Designing a minibinder against a Budviciaceae lysozyme

The target was a lysozyme from the bacterial family Budviciaceae, possibly a single domain of the protein. Its binding site was mostly helical, with a largely nonpolar patch beside a group of acidic and polar side chains.

Target sequence: MKKLTGSACIITAVLGIFWTLPGADSLRVSDDAIQLIAEFEGCRTNAYQCSAGVWTNGIGHTKGVKRGDSATTDKIARFLIEDITDAERCVMAKLNGANMPQSVLDASASLVLNVGCQAATYNRKQKRPTFLATHATQRNWRAMCNEFGGFKYAAGKVSPGLERRRAAETKLCLSGVR

Starting 72-residue minibinder: MRLVEVSADDYARLKAAFGPYNARFEERDGRYFFDPDFDPRSVTPDNPKIARFFRWFLRYEYPKILERIRRR

Folding the sequences together gives this model.
Amino acid sequence: MKKLTGSACIITAVLGIFWTLPGADSLRVSDDAIQLIAEFEGCRTNAYQCSAGVWTNGIGHTKGVKRGDSATTDKIARFLIEDITDAERCVMAKLNGANMPQSVLDASASLVLNVGCQAATYNRKQKRPTFLATHATQRNWRAMCNEFGGFKYAAGKVSPGLERRRAAETKLCLSGVR
Amino acid sequence: MRLVEVSADDYARLKAAFGPYNARFEERDGRYFFDPDFDPRSVTPDNPKIARFFRWFLRYEYPKILERIRRR
């Protein structure tokens, strides 16, 4: 399957605008979470379909994206603020975010941004919360951090790229846990 | 002063951070060059939001760029 070609953007340039925009100061994540995003996300100015066939623009933004959409660096920075805000809302509502060490919050926001709130928090096959969410509810932060590695599958197969990202998120997560 | 070759992507990253300042950049024959002796400690932005971007860049991105230069 060929990727649609389109204009790449440089995440560094987006971040040069990001912190200057309204809403950035309200984010709970630290710069460690921003670094994970910068390390593992791509950046495109023109809409493309991700591996799951979802229309995507900017730095992993999907909300309202259609074939043929494009975005400026400024718009991409605004999308990122919105998407991190939404990820934090999920972490706060479903993963006991108010009680998290900062490193757990940073890693959890990165995971939710990448895999989505439902995937991170609910096991549809087993009809129960994920082990990640269960450990988070119990404040078992070390056990929660060790669940990140389970989110490494794409189309039923282990994705080496997701595996590398989960390892980096796990390392960050554990760095602030006793 | 010595310019070293960098990838097109690293050139764009360096331009995003250091382009408004006195760092030296050169493009010739489709190749990209940067002065790694530029001292980023000399850059002290008055705007704290720009300073936060610069601190992030110097902490996370710039060391990786310097390491890639060293490996060449």

At the start, the binder's first helix rested on target Ile10, Thr12 and Ala13. Its second helix lay across target Thr12, Leu15, Gly16 and Trp19 and reached Asp31, Asp32 and Gln35. Every structure and outcome described here came from computational prediction, and none was measured in a laboratory. Each round made replacements in the binder that was the best design so far and was judged against it.

1. Alanine 16 to methionine and tyrosine 60 to glycine made the modelled interface deteriorate sharply. No reliable pose emerged. Binder Ala16 had sat against target Thr12 and Ala13, while binder Tyr60 had hydrogen-bonded to target Asp32. Methionine may have crowded its site, and glycine removed a ring and possibly loosened the helix.

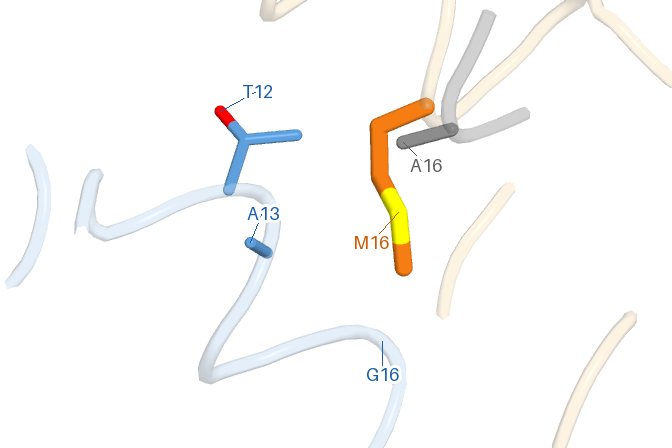
Alanine 16 to methionine, with the old side chain gray, the new one orange, and target Thr12, Ala13 and Gly16 blue. Each close-up shows one of several predicted models, with close polar atoms joined by dashes; the text follows the consensus of the predictions, so the two can differ.

2. With aspartate 9 to asparagine and phenylalanine 53 to arginine, the modelled interface deteriorated greatly, and the binder could not be placed confidently. Binder Asp9 had only grazed target Ile10, whereas binder Phe53 had covered target Thr12, Leu15, Gly16 and Trp19. Burying a charge there was probably the larger cost.

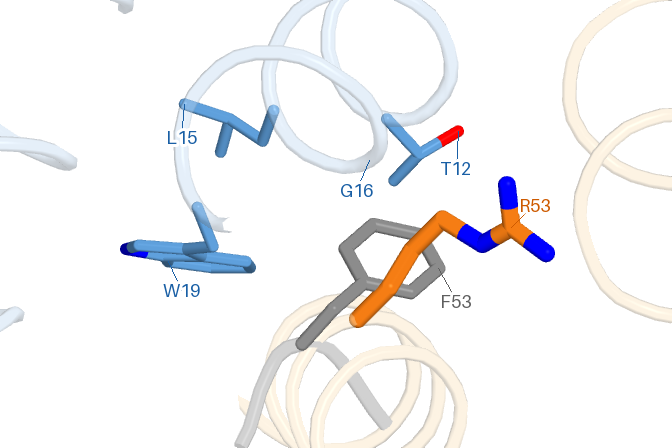
Phenylalanine 53 to arginine beside target Thr12, Leu15, Gly16 and Trp19.

3. This round paired alanine 16 to glycine with phenylalanine 53 to glutamate, and the modelled interface deteriorated severely, leaving no dependable pose. The patch around target Leu15 and Trp19 seemed no more welcoming to a negative charge, although glycine also removed a contacting methyl group from the first helix.

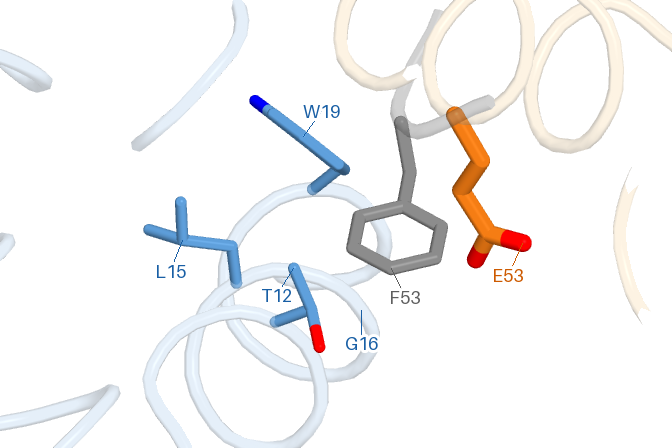
Phenylalanine 53 to glutamate with target Thr12, Leu15, Gly16 and Trp19.

4. Isoleucine 50 to phenylalanine, arginine 52 to glutamate and glutamate 61 to lysine came together. The modelled interface deteriorated steeply, and the pose became uncertain. Binder Ile50 and Glu61 had made only marginal contact, but binder Arg52 had leaned on target Trp19 and formed a salt bridge with target Asp31. Reversing its charge plausibly introduced repulsion.

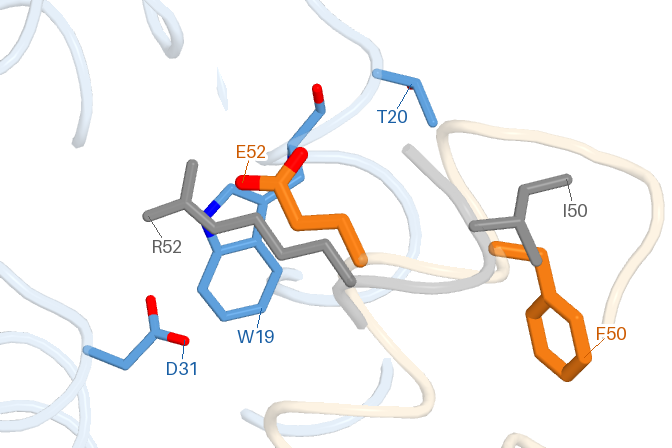
Arginine 52 to glutamate and isoleucine 50 to phenylalanine, laid onto the earlier pose, with target Trp19, Thr20 and Asp31.

5. After arginine 13 to tryptophan, arginine 52 to glutamine and tyrosine 60 to arginine, the modelled interface deteriorated greatly. The original residues had touched target Thr12, Trp19, Asp31, Asp32 and Gln35. Neutral glutamine could not preserve a salt bridge, but without a trustworthy pose the cause remained open.

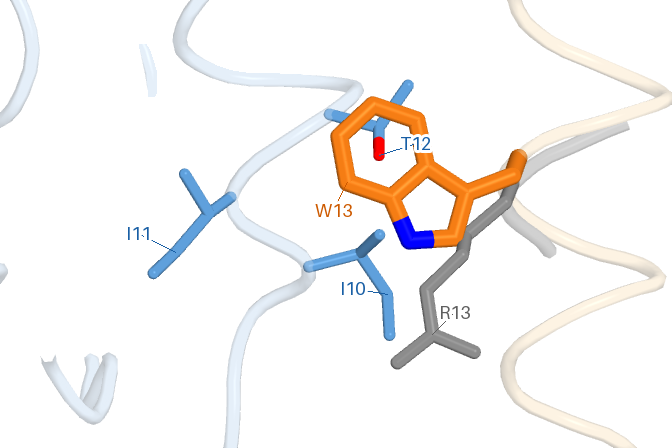
Arginine 13 to tryptophan, laid onto the earlier pose, near target Ile10, Ile11 and Thr12.

6. With alanine 12 to glutamate, alanine 16 to valine and arginine 59 to lysine, the modelled interface improved. Binder Glu12 and Val16 kept the alanines' partners, and binder Lys59 formed a salt bridge with target Asp32, which arginine had scarcely reached. Binder Asp9 and Trp56 also gained packing against target Ile10 and Thr12, respectively. Charge pairing and a closer fit may both have helped, and all three replacements were carried forward.

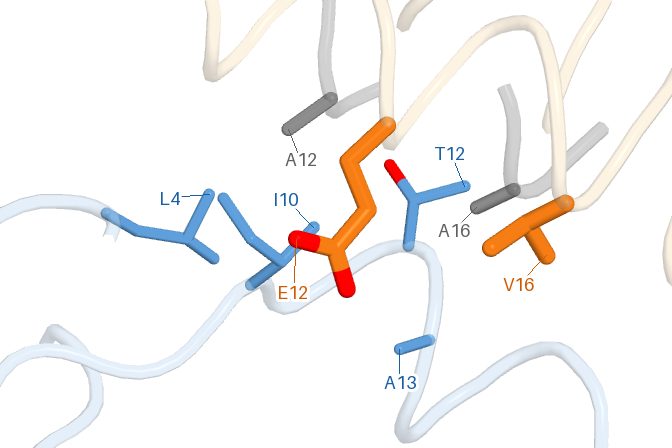
Alanine 16 to valine and alanine 12 to glutamate, with target Leu4, Ile10, Thr12 and Ala13.

7. Phenylalanine 53 to tryptophan and phenylalanine 57 to leucine made the modelled interface deteriorate. Tryptophan kept the old packing partners and hydrogen-bonded to the backbone of target Thr12, and binder Glu61 also bonded to that threonine. However, binder Leu57 hardly reached it, and binder Asp9 and Arg13 lost their packing, which perhaps outweighed the new bonds.

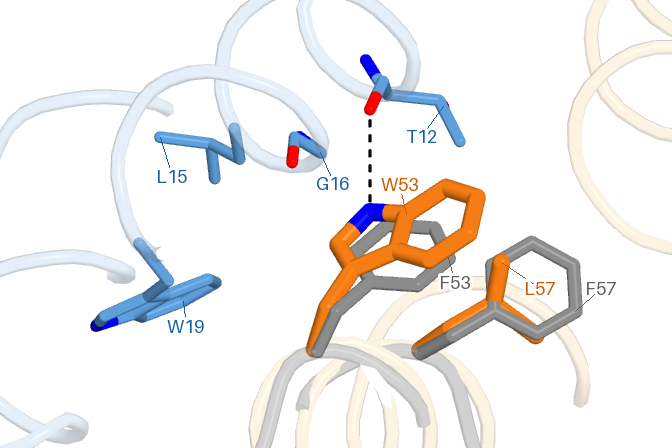
Phenylalanine 53 to tryptophan and phenylalanine 57 to leucine, with target Thr12, Leu15, Gly16 and Trp19.

8. Aspartate 9 to methionine and phenylalanine 57 to tyrosine left the modelled interface essentially unchanged, and neither was kept. Methionine gave up packing against target Leu4 and Ile10, while tyrosine stayed on target Thr12. New links from binder Arg55 to target Asp31 and binder Glu61 to target Thr12 may have compensated.

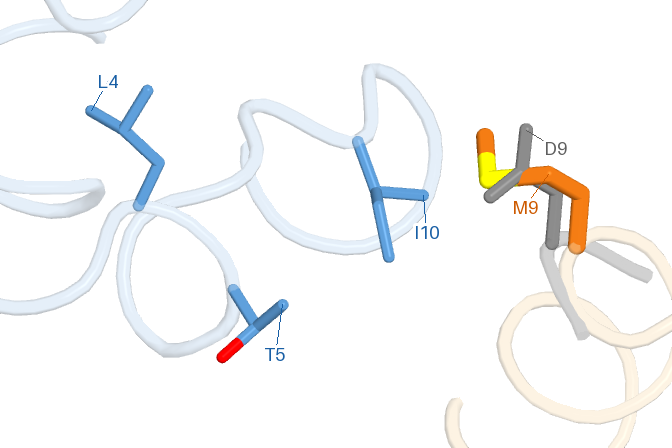
Aspartate 9 to methionine near target Leu4, Thr5 and Ile10.

9. When lysine 15 to arginine accompanied phenylalanine 53 to isoleucine, the modelled interface deteriorated sharply. Binder position 15 had no stable contact in either form. Isoleucine missed target Leu15, and packing elsewhere was both gained and lost, suggesting that a smaller, branched side chain seated the helix differently from a flat ring.

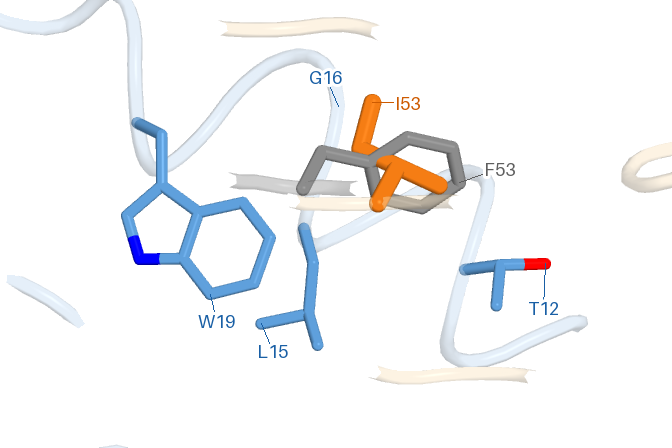
Phenylalanine 53 to isoleucine with target Thr12, Leu15, Gly16 and Trp19.

10. Glutamate 61 to aspartate improved the modelled interface and was retained. Glutamate had merely brushed target Thr12, whereas aspartate hydrogen-bonded to it. The charge was the same, so the shorter, less flexible side chain probably presented its carboxylate more favorably.

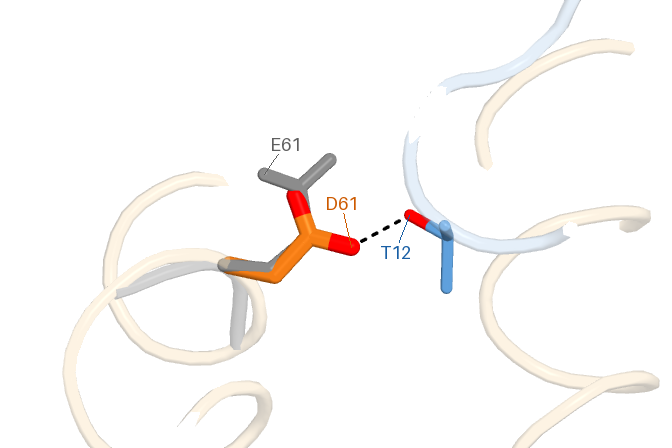
Glutamate 61 to aspartate beside target Thr12.

11. Aspartate 9 to tryptophan was combined with tyrosine 60 to leucine, and the modelled interface deteriorated severely, with no credible pose. Binder Tyr60 had lain against target Asp32 and Gln35, making a hydrogen bond to the aspartate that leucine could not supply. Tryptophan may also have been too bulky beside target Ile10.

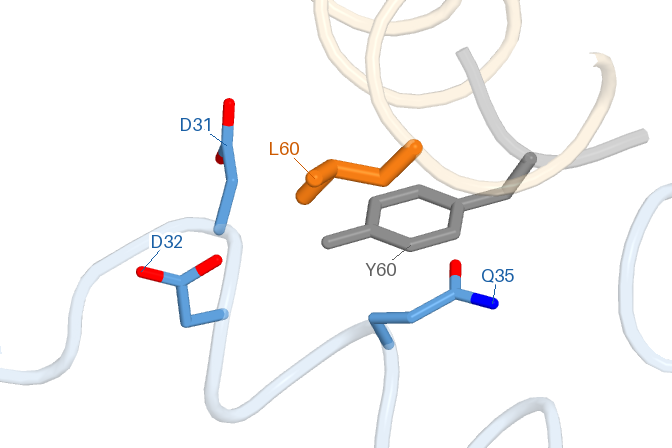
Tyrosine 60 to leucine near target Asp31, Asp32 and Gln35.

12. Following lysine 49 to asparagine, tryptophan 56 to asparagine and aspartate 61 to leucine, the modelled interface deteriorated greatly, and the binder's placement became unreliable. Binder Trp56 had spanned target Ile11, Thr12, Leu15 and Trp19 and hydrogen-bonded to target Gln35. Losing that ring was probably costly, though the other two replacements also removed contacting side chains.

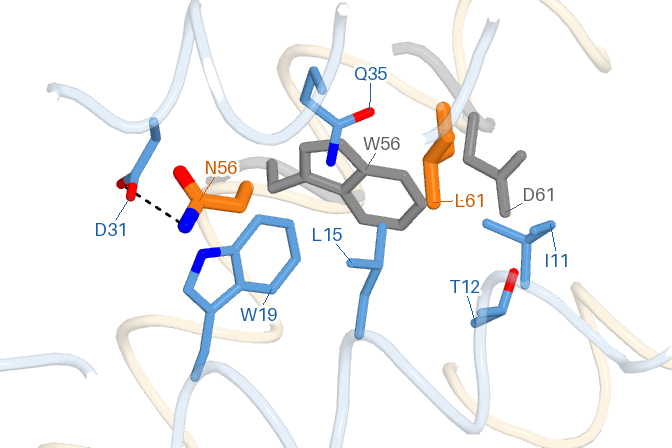
Tryptophan 56 to asparagine and aspartate 61 to leucine, with target Thr12, Leu15, Trp19 and Gln35.

13. With tryptophan 56 to phenylalanine, the modelled interface deteriorated. The smaller ring kept target Leu15 and Trp19 but traded target Ile11 and Thr12 for packing around Asp31, Ile34 and Gln35. The hydrogen bond to target Gln35 disappeared, as did binder Lys59's salt bridge. Tryptophan's breadth and ring NH may both have mattered.

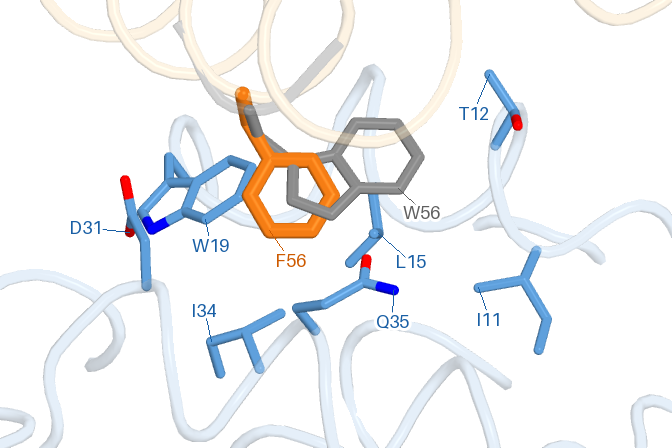
Tryptophan 56 to phenylalanine among target Ile11, Thr12, Leu15, Trp19, Asp31, Ile34 and Gln35.

14. Phenylalanine 53 to histidine made the modelled interface deteriorate steeply. Histidine hydrogen-bonded to the target backbone at Thr12 and Gly16 but no longer packed against the threonine. Those bonds apparently could not repay the cost of putting a smaller, polar ring on a nonpolar surface.

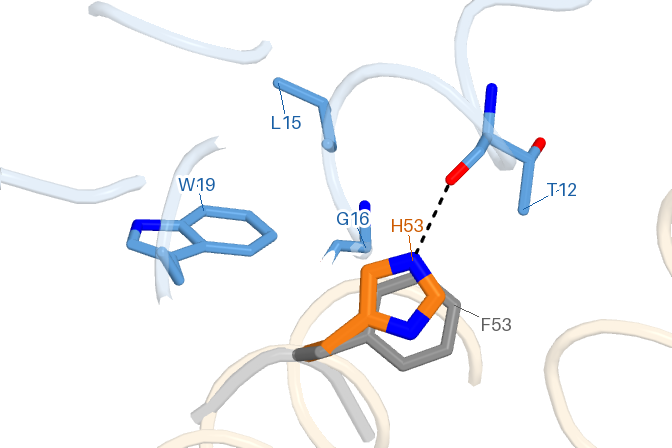
Phenylalanine 53 to histidine with target Thr12, Leu15, Gly16 and Trp19.

15. This round combined lysine 49 to leucine, tyrosine 60 to histidine and aspartate 61 to glutamine, and the modelled interface deteriorated greatly. Leucine kept target Trp19 but lost target Thr20, while the hydrogen bonds to target Asp32 and Thr12 survived. Such modest contact changes did not explain so large a decline.

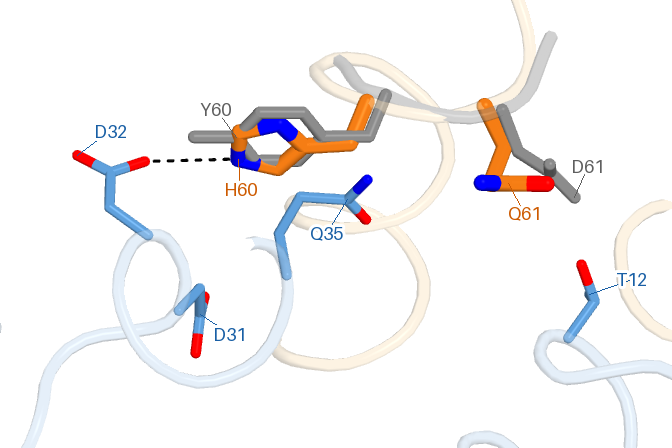
Tyrosine 60 to histidine and aspartate 61 to glutamine, with target Thr12, Asp31, Asp32 and Gln35.

16. After phenylalanine 18 to leucine in the first helix and proline 36 to valine in a loop, the modelled interface improved, and both were kept. Neither position touched the target consistently before or after, so contacts offered no explanation. An effect on the binder's own fold was possible.

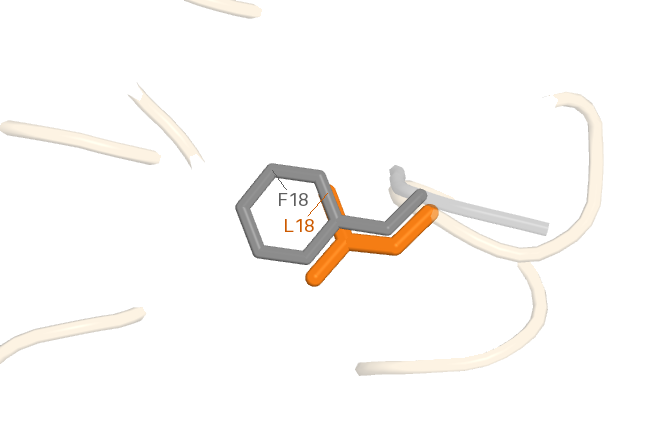
Phenylalanine 18 to leucine, with no target residue near enough to draw.

17. Phenylalanine 53 to tryptophan, this time alone, made the modelled interface deteriorate. The ring kept its packing partners and again bonded to the backbone of target Thr12, while binder Lys64 gained a salt bridge with target Glu39. These gains did not explain the outcome, but the larger ring perhaps fitted less comfortably.

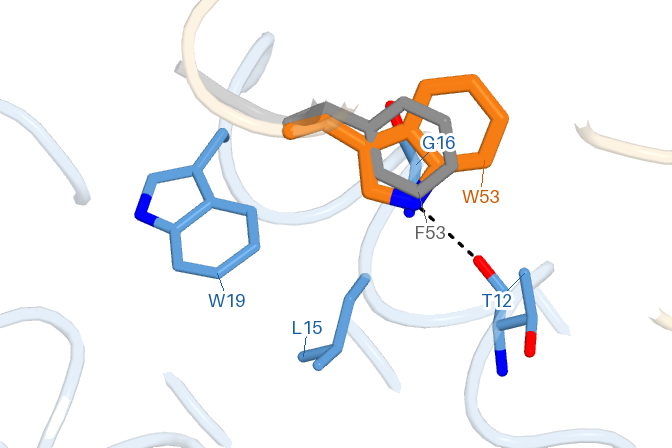
Phenylalanine 53 to tryptophan beside target Thr12, Leu15, Gly16 and Trp19.

18. With glutamate 12 to tyrosine, arginine 13 to isoleucine and aspartate 61 to serine, the modelled interface deteriorated sharply. Tyrosine added packing against target Leu4 and Ala13, isoleucine and serine preserved the earlier contacts, and binder Val16 lost target Thr12. Removing charged side chains may have mattered, but the contacts gave no clear account.

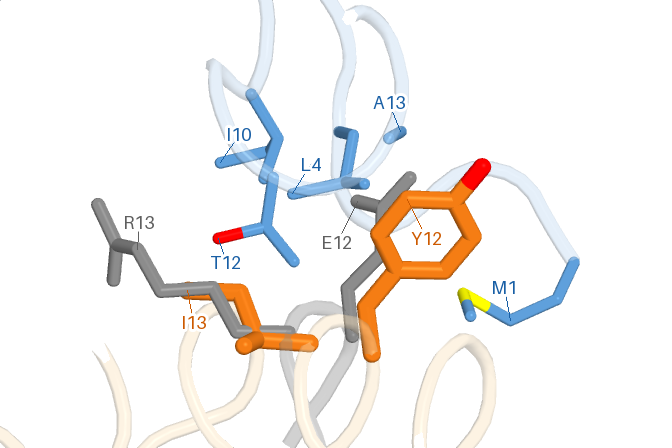
Glutamate 12 to tyrosine and arginine 13 to isoleucine, with target Leu4, Ile10, Thr12 and Ala13.

The best design overall came from round 16, and its modelled interface was confidently predicted and greatly improved over the start. Its new residues were Glu12, Val16, Leu18, Val36, Lys59 and Asp61.

Final sequence: MRLVEVSADDYERLKVALGPYNARFEERDGRYFFDVDFDPRSVTPDNPKIARFFRWFLKYDYPKILERIRRR

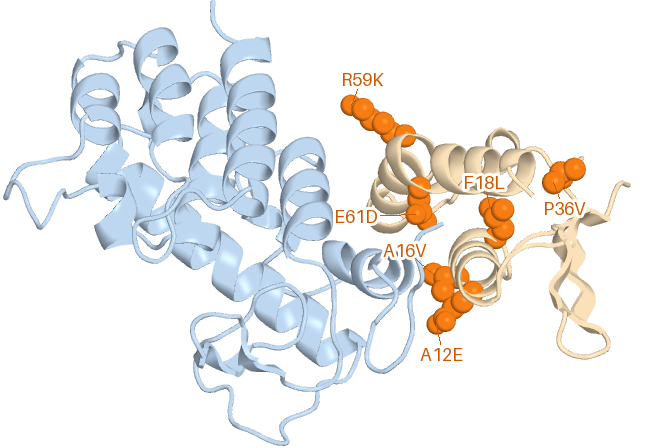
The final complex, with the target pale blue, the binder pale orange, and side chains that differ from the start as orange spheres.

The predictions favored an aromatic center on the binder's second helix: phenylalanine at 53 over target Thr12, Leu15, Gly16 and Trp19, and tryptophan at 56, combining broad packing with a hydrogen bond to target Gln35. Around this center, the favored design paired binder Arg52 and Lys59 with target Asp31 and Asp32, and hydrogen-bonded binder Tyr60 and Asp61 to target Asp32 and Thr12. Binder Lys49 rested on target Trp19 and Thr20, while binder Asp9, Glu12, Arg13 and Val16 covered the area around target Ile10 and Thr12. Of these surrounding preferences, only aspartate over glutamate at 61 was tested alone.

The predictions disfavored a polar or larger ring at binder position 53 and a smaller ring at 56. Less directly, since other replacements came along, they argued against charged or branched side chains at 53, losing the positive charge at 52, and giving up tyrosine at 60. At the center of this site, they favored a well-fitting nonpolar ring over extra hydrogen bonds.